Editing a minibinder against cytidine deaminase

The target is a Bacteroidota cytidine deaminase, an enzyme that converts cytidine to uridine.

Target sequence, possibly one domain of the protein: MMEKEYSFTYQIFKNIDELNDEDKALLQRARANTSNAYVPYSSFQVSAIALMENGEIVNGTNQENASYPVGICAERVLLSTISSVQPNIAVKTIAISYHNLNGESSRPVAPCGMCRQALLEQENRFQQPIKIILSGMDGEVIIVQNARQLLPFNFSAEDML

Starting binder, 63 residues: MTLEEKIRELIREAVYSDEVFAAFKEAHKEIMRLVKEEGPEDPGLIIEEAQQLAQEEYYRRYV

Co-folded model of the target and the binder:
Amino acid sequence: MMEKEYSFTYQIFKNIDELNDEDKALLQRARANTSNAYVPYSSFQVSAIALMENGEIVNGTNQENASYPVGICAERVLLSTISSVQPNIAVKTIAISYHNLNGESSRPVAPCGMCRQALLEQENRFQQPIKIILSGMDGEVIIVQNARQLLPFNFSAEDML
Amino acid sequence: MTLEEKIRELIREAVYSDEVFAAFKEAHKEIMRLVKEEGPEDPGLIIEEAQQLAQEEYYRRYV
Repeated sequence: MMEKEYSFTYQIFKNIDELNDEDKALLQRARANTSNAYVPYSSFQVSAIALMENGEIVNGTNQENASYPVGICAERVLLSTISSVQPNIAVKTIAISYHNLNGESSRPVAPCGMCRQALLEQENRFQQPIKIILSGMDGEVIIVQNARQLLPFNFSAEDML
Repeated sequence: MTLEEKIRELIREAVYSDEVFAAFKEAHKEIMRLVKEEGPEDPGLIIEEAQQLAQEEYYRRYV
């Protein structure tokens, strides 16, 4: 029997003002973009903004549905849009923010499992890490340096071969 | 059962029904009733998680 350790480093910032200019601008866009979410049932607006390697910005917001399985989370809206409008450009950074209209919006919230898998697929497609910024409308900011850190034992196309 | 467990069970019942999307019409009504009666004053995260859970369960059954 052998034991192995998996570990990674992530950053925690007190607030948005501690970020570099590029990351700060992206998070500001994510926070502003929360208002575009369609969330009649939860009032929990989620926004995901990508900075592409060519400098372009792509966005996504969660889109709820009365038939819940039809809904699409912000990250999956974003990644699907990227594949449609910029299919050959790598993603540099994704900022994910939320605005809970009826509650707290100050603590970072991580992507769900399906969204972690979708982020990993995008990262593997281009063989390039995607930096991920997590924050609410204010408060702490978490930065993870690549998507695979959110899903350490993962399933990918390599596992299918 | 906790509120979260009740919601999970309603979602599973709808996903594994014969008419999934129609079943969510009724499941949604019951989830909103439970949230109003037993939930916190700010139930947004609970409802968002229910949406995510329903998507996950649907993929587990059909994809």

The site centres on the target's stretch from Glu64 to Ile72, which includes Ser67, Tyr68 and Pro69. Around it lie Tyr41, Ser42 and Phe44, a patch at Cys112 and Met114, and a polar edge at Asn100 and Asn102. The binder meets this surface with its second and third helices. All structures here are predicted, and every binding outcome is computed from them rather than measured. Each mutant is compared with its parent, the best design so far.

With H28M, in the second helix, predicted affinity for the target decreases relative to the parent. The binder's His28 lies against target Tyr41 and Tyr68 and hydrogen-bonds to the latter, whereas the mutant has no reliable placement. Methionine offers neither a flat ring nor a comparable hydrogen bond, which probably matters here.

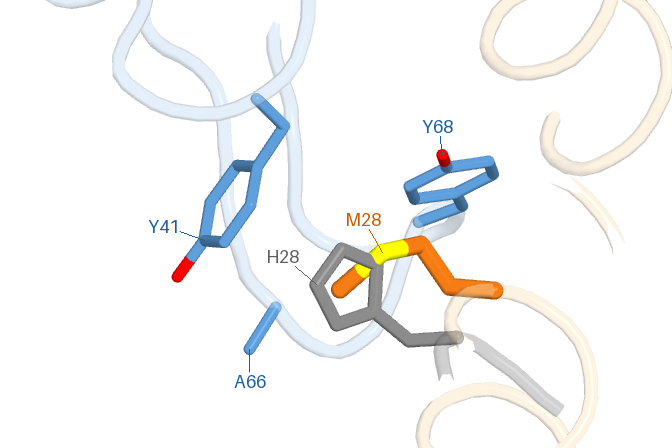
H28M near target Tyr41, Ala66 and Tyr68, with the old side chain gray, the new one orange and target residues blue. Throughout, dashed lines are the polar contacts of just the one model drawn; only those that persist from model to model count as bonds in the text.

D42N+A54G is a large predicted gain for binding. In the binder's loop, Asp42 only grazes target Asn102, Gly103 and Glu104, while Asn42 settles against Asn102 and Gly103 and hydrogen-bonds to the Asn102 backbone. Losing a negative charge near Glu104 may help. In the third helix, Gly54 gives up most of alanine's contact with target Tyr68 and Pro69, perhaps letting the helices reseat, as binder Lys25 now reaches target Ser67. Neither edit can be credited alone, and both are carried forward.

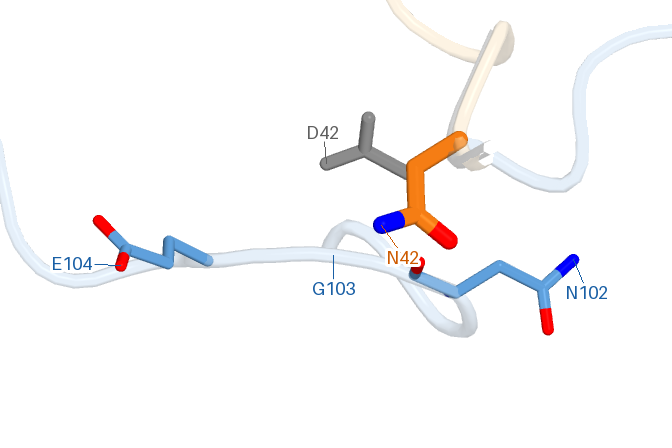
D42N beside target Asn102, Gly103 and Glu104.

The second-helix edit I31V is predicted to weaken binding greatly. Binder Ile31 rests on target Tyr68, and with valine the complex becomes uncertain. Valine is only one carbon smaller, which suggests that this position needs reach as well as hydrophobicity.

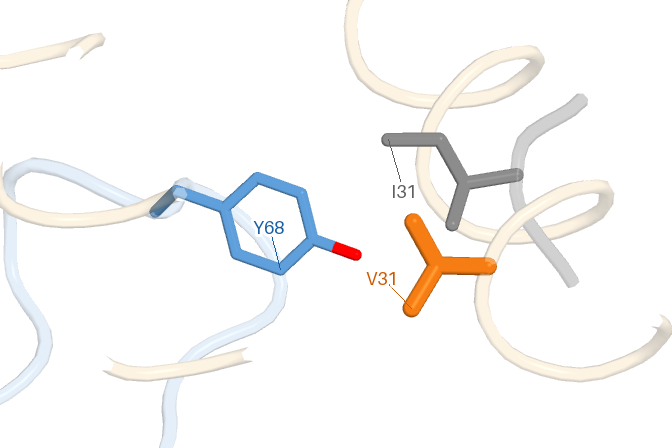
I31V beside target Tyr68.

Following E56V, in the third helix, modelled affinity decreases. Glutamate and valine both touch target Met114, so the contacts do not explain the loss.

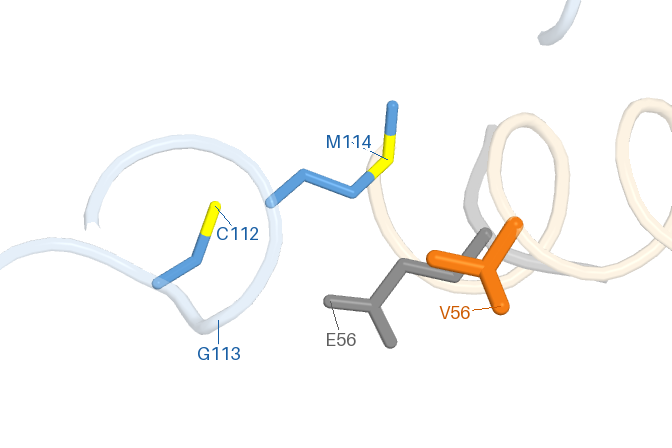
E56V with target Cys112, Gly113 and Met114.

F24M+L45A is a computed loss for binding. In the second helix, Met24 keeps phenylalanine's contacts with target Ser67, Tyr68 and Pro69, and in the third, Ala45 still meets target Phe44. A flexible chain replacing a ring, or a methyl replacing leucine, could each make the packing less complete, but the effects cannot be separated.

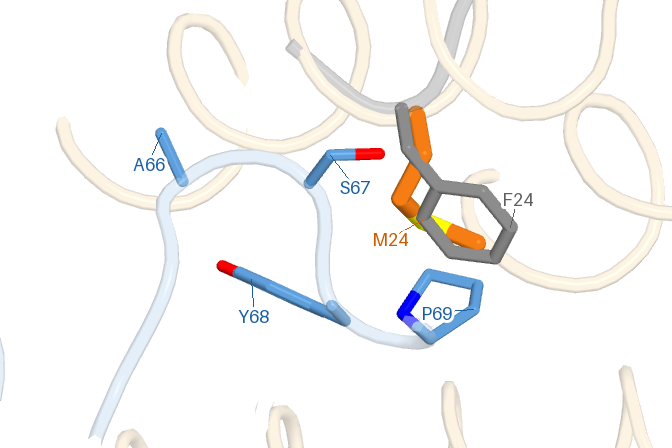
F24M against target Ser67, Tyr68 and Pro69.

The third-helix pair E49Q+G54A is expected to weaken binding. Position 49 makes no lasting target contact with either residue. The restored Ala54 again presses on target Tyr68 and Pro69, while binder Lys25 loses target Ser67 and binder Asn42 switches its hydrogen bond from target Asn102 to Asn100. This fits a preference for glycine at 54, although E49Q may contribute.

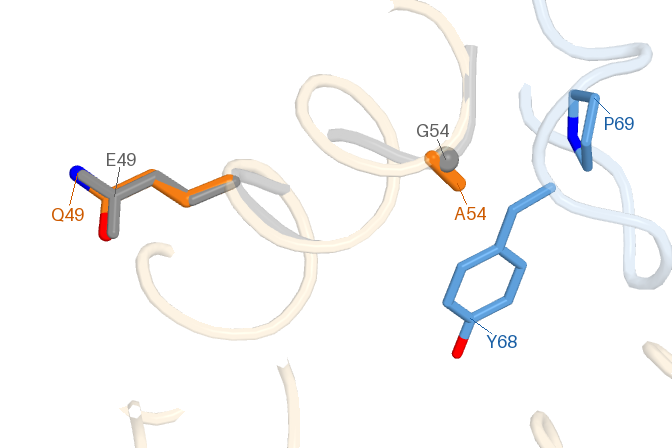
G54A and E49Q, with target Tyr68 and Pro69.

After Y58F, in the third helix, predicted affinity is roughly maintained. Either ring sits on target Pro69, so the hydroxyl appears dispensable, despite some rearranged hydrogen bonds at binder Gln51 and Gln55. The parent keeps Tyr58.

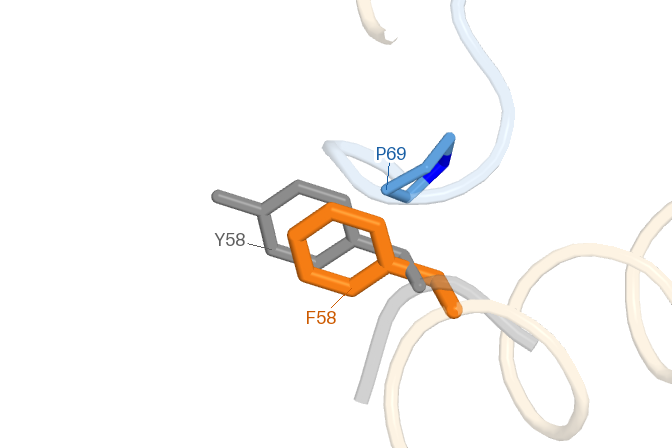
Y58F next to target Pro69.

Q51R, in the third helix, is a predicted loss for binding. Like glutamine, arginine lies against target Glu64 and Tyr68. It adds a salt bridge to Glu64 but gives up the hydrogen bond to the target's Asn65 backbone. The ion pair may not repay the cost of fitting a larger, charged group into this space.

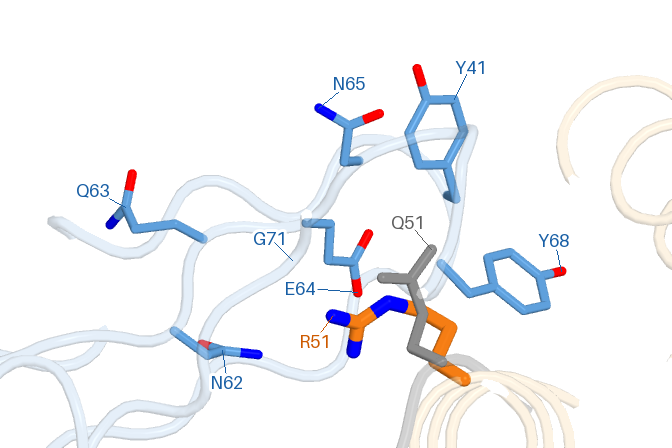
Q51R among target Glu64, Asn65 and Tyr68.

The second-helix edit M32E sharply weakens modelled binding. Binder Met32 leans on target Tyr41, and the glutamate mutant cannot be placed with confidence. A carboxylate is costly to strip of water and is probably a poor partner for that aromatic ring.

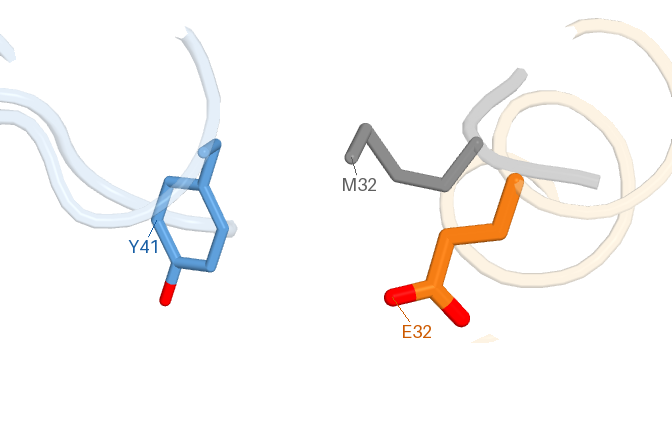
M32E laid onto the parent's pose, beside target Tyr41.

With F24M+Q55T, computed affinity decreases steeply. Met24 again retains the contacts of Phe24. In the third helix, Gln55 touches target Pro69 and hydrogen-bonds to the Gly71 backbone, whereas the shorter Thr55 bonds to the Tyr68 backbone and touches Met114. Binder Phe21 also loses its backbone hydrogen bond to target Ser67. Glutamine's reach may matter, but F24M could share the blame.

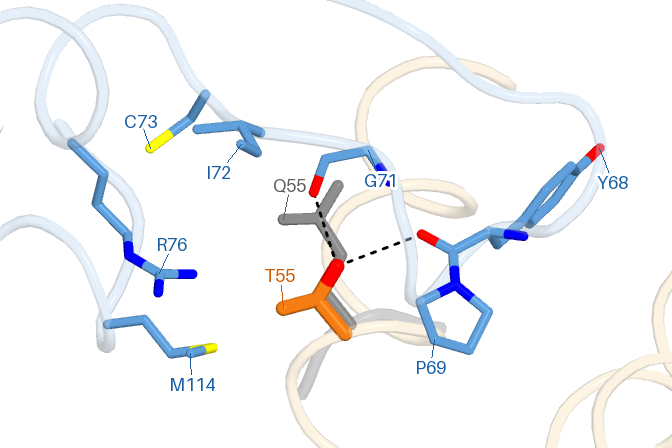
Q55T with target Tyr68, Pro69, Gly71 and Met114.

E48V, in the third helix, is a predicted gain for binding. Binder Glu48 contacts target Phe44 and hydrogen-bonds to Asn62, but sits close to the target's similarly charged Glu64. Valine keeps only the Phe44 contact. Relief of repulsion, with a nonpolar surface facing the ring, plausibly outweighs the lost hydrogen bond. Val48 joins the parent.

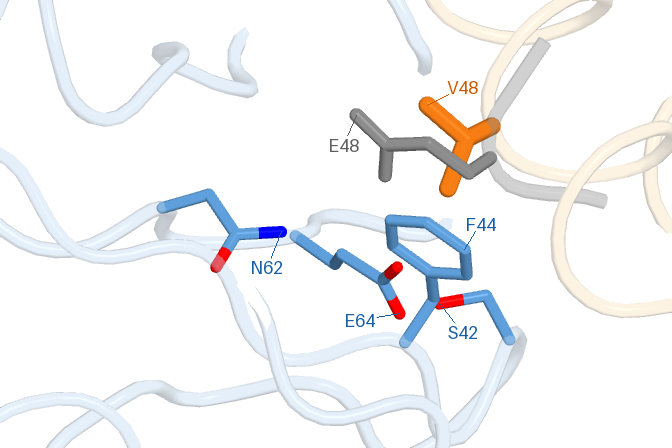
E48V near target Phe44, Asn62 and Glu64.

The third-helix edit E57M is predicted to strengthen binding. Neither residue engages the target consistently, though the binder's Asn42 gains a hydrogen bond to target Asn100 and loses touch with Gly103. The contacts give no direct explanation, and an effect through helix stability or overall charge is only a possibility. Met57 is carried forward.

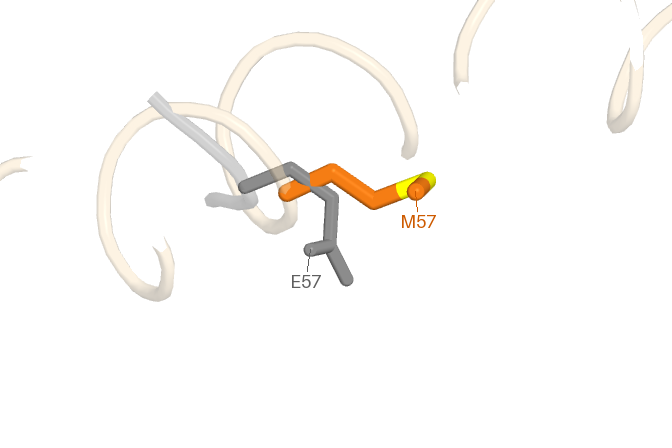
E57M, with no target residue close enough to draw.

Following F24L+G44W, expected affinity decreases greatly. In the parent, Phe24 covers target Ser67, Tyr68 and Pro69, and Gly44, early in the third helix, just brushes target Ser42 and Phe44. The mutant has no dependable bound arrangement. Loss of the ring at 24, crowding by tryptophan at 44, or both could be responsible.

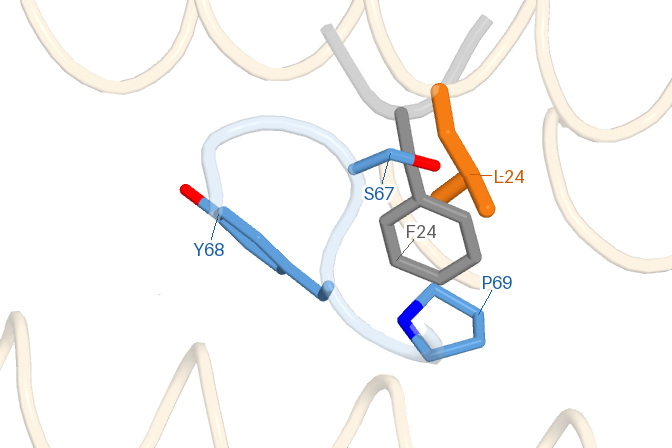
F24L beside target Ser67, Tyr68 and Pro69.

A23G, in the second helix, is a modelled loss for binding. Neither residue holds a contact with the target, while binder Asn42 trades its hydrogen bond to target Asn100 for contact with Asn102. Glycine generally destabilizes helices, so it may loosen the segment that presents the binder's Phe21 and Phe24.

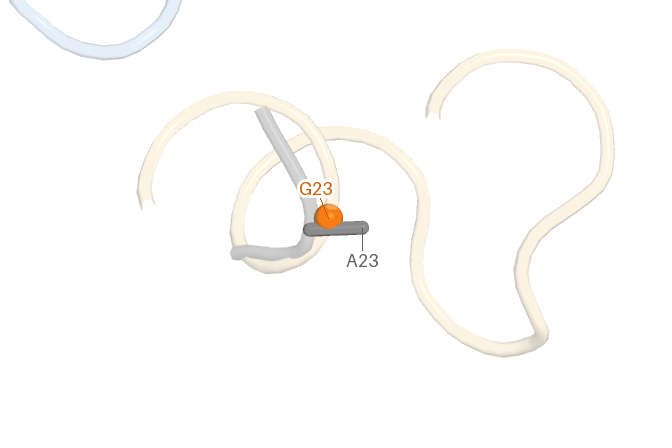
A23G, with no target residue within drawing range.

With E56Q, predicted affinity decreases. Glutamine preserves the contact with target Met114, and binder Asn42 again loses its bond to target Asn100. Since valine and the similarly shaped glutamine both fall short of glutamate, the negative charge may be useful, although no salt bridge appears.

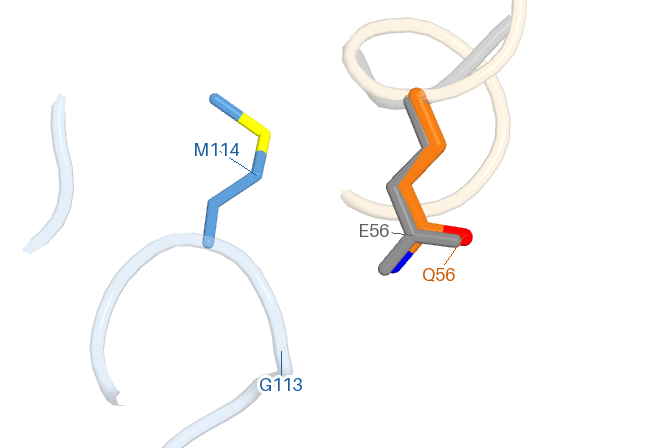
E56Q near target Gly113 and Met114.

V48I is about binding-neutral in the prediction. Both side chains rest on target Phe44 and neither brings a charge near Glu64, so the extra carbon seems to add little. The parent keeps Val48.

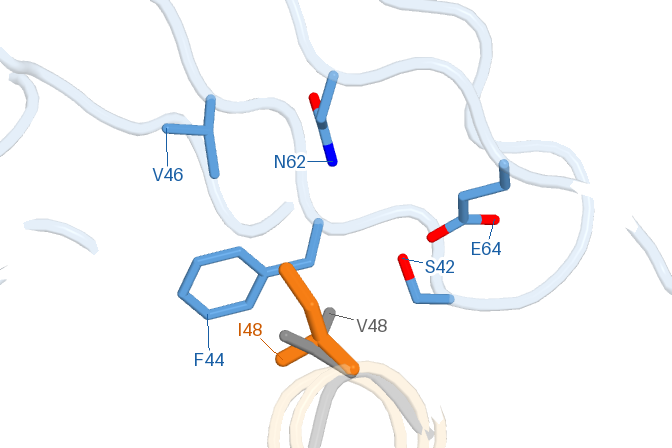
V48I with target Phe44, Asn62 and Glu64.

The pair F21I+E56S, spanning the second and third helices, greatly weakens computed binding. Binder Phe21 lies on target Pro69 and Val70 and bonds through its backbone to Ser67, while binder Glu56 meets target Met114. No trustworthy complex emerges for the mutant. Isoleucine may fit that surface less well than a ring, but other replacements at 56 also fare poorly, so the loss cannot be assigned to F21I alone.

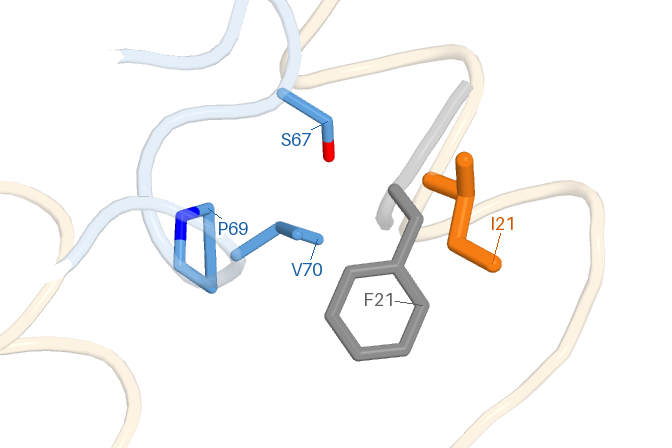
F21I against target Ser67, Pro69 and Val70.

The best design overall carries D42N+E48V+A54G+E57M. Its interface is confidently modelled, and it is predicted to bind far better than the starting binder.

Final sequence: MTLEEKIRELIREAVYSDEVFAAFKEAHKEIMRLVKEEGPENPGLIIVEAQQLGQEMYYRRYV

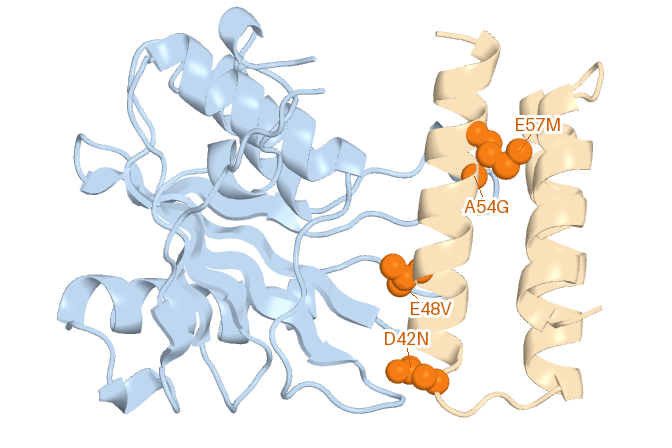
The final complex, with the target pale blue, the binder pale orange and the side chains that differ from the start as orange spheres.

The predictions favor a binder that fits closely around the target's Tyr68 and Pro69 and covers nearby Tyr41. On the binder's second helix, that means histidine at 28, the full length of isoleucine at 31 and nonpolar methionine at 32. Phenylalanines at 21 and 24 also appear favored, on evidence from paired edits. On the third helix, the predictions favor valine or isoleucine at 48 against target Phe44, glutamine at 51 for hydrogen bonding, and glutamate at 56, with either tyrosine or phenylalanine serving at 58. Methionine is preferred to glutamate at 57, outside the direct contacts. Paired edits further suggest a neutral asparagine at 42, glycine at 54 and a glutamine at 55 that reaches the target backbone.

The predictions disfavor acidic side chains facing the target's Tyr41 or Glu64, arginine at binder position 51 despite its salt bridge, and glycine at 23. Less certainly, they also argue against adding bulk at 44 or trimming the binder's Leu45.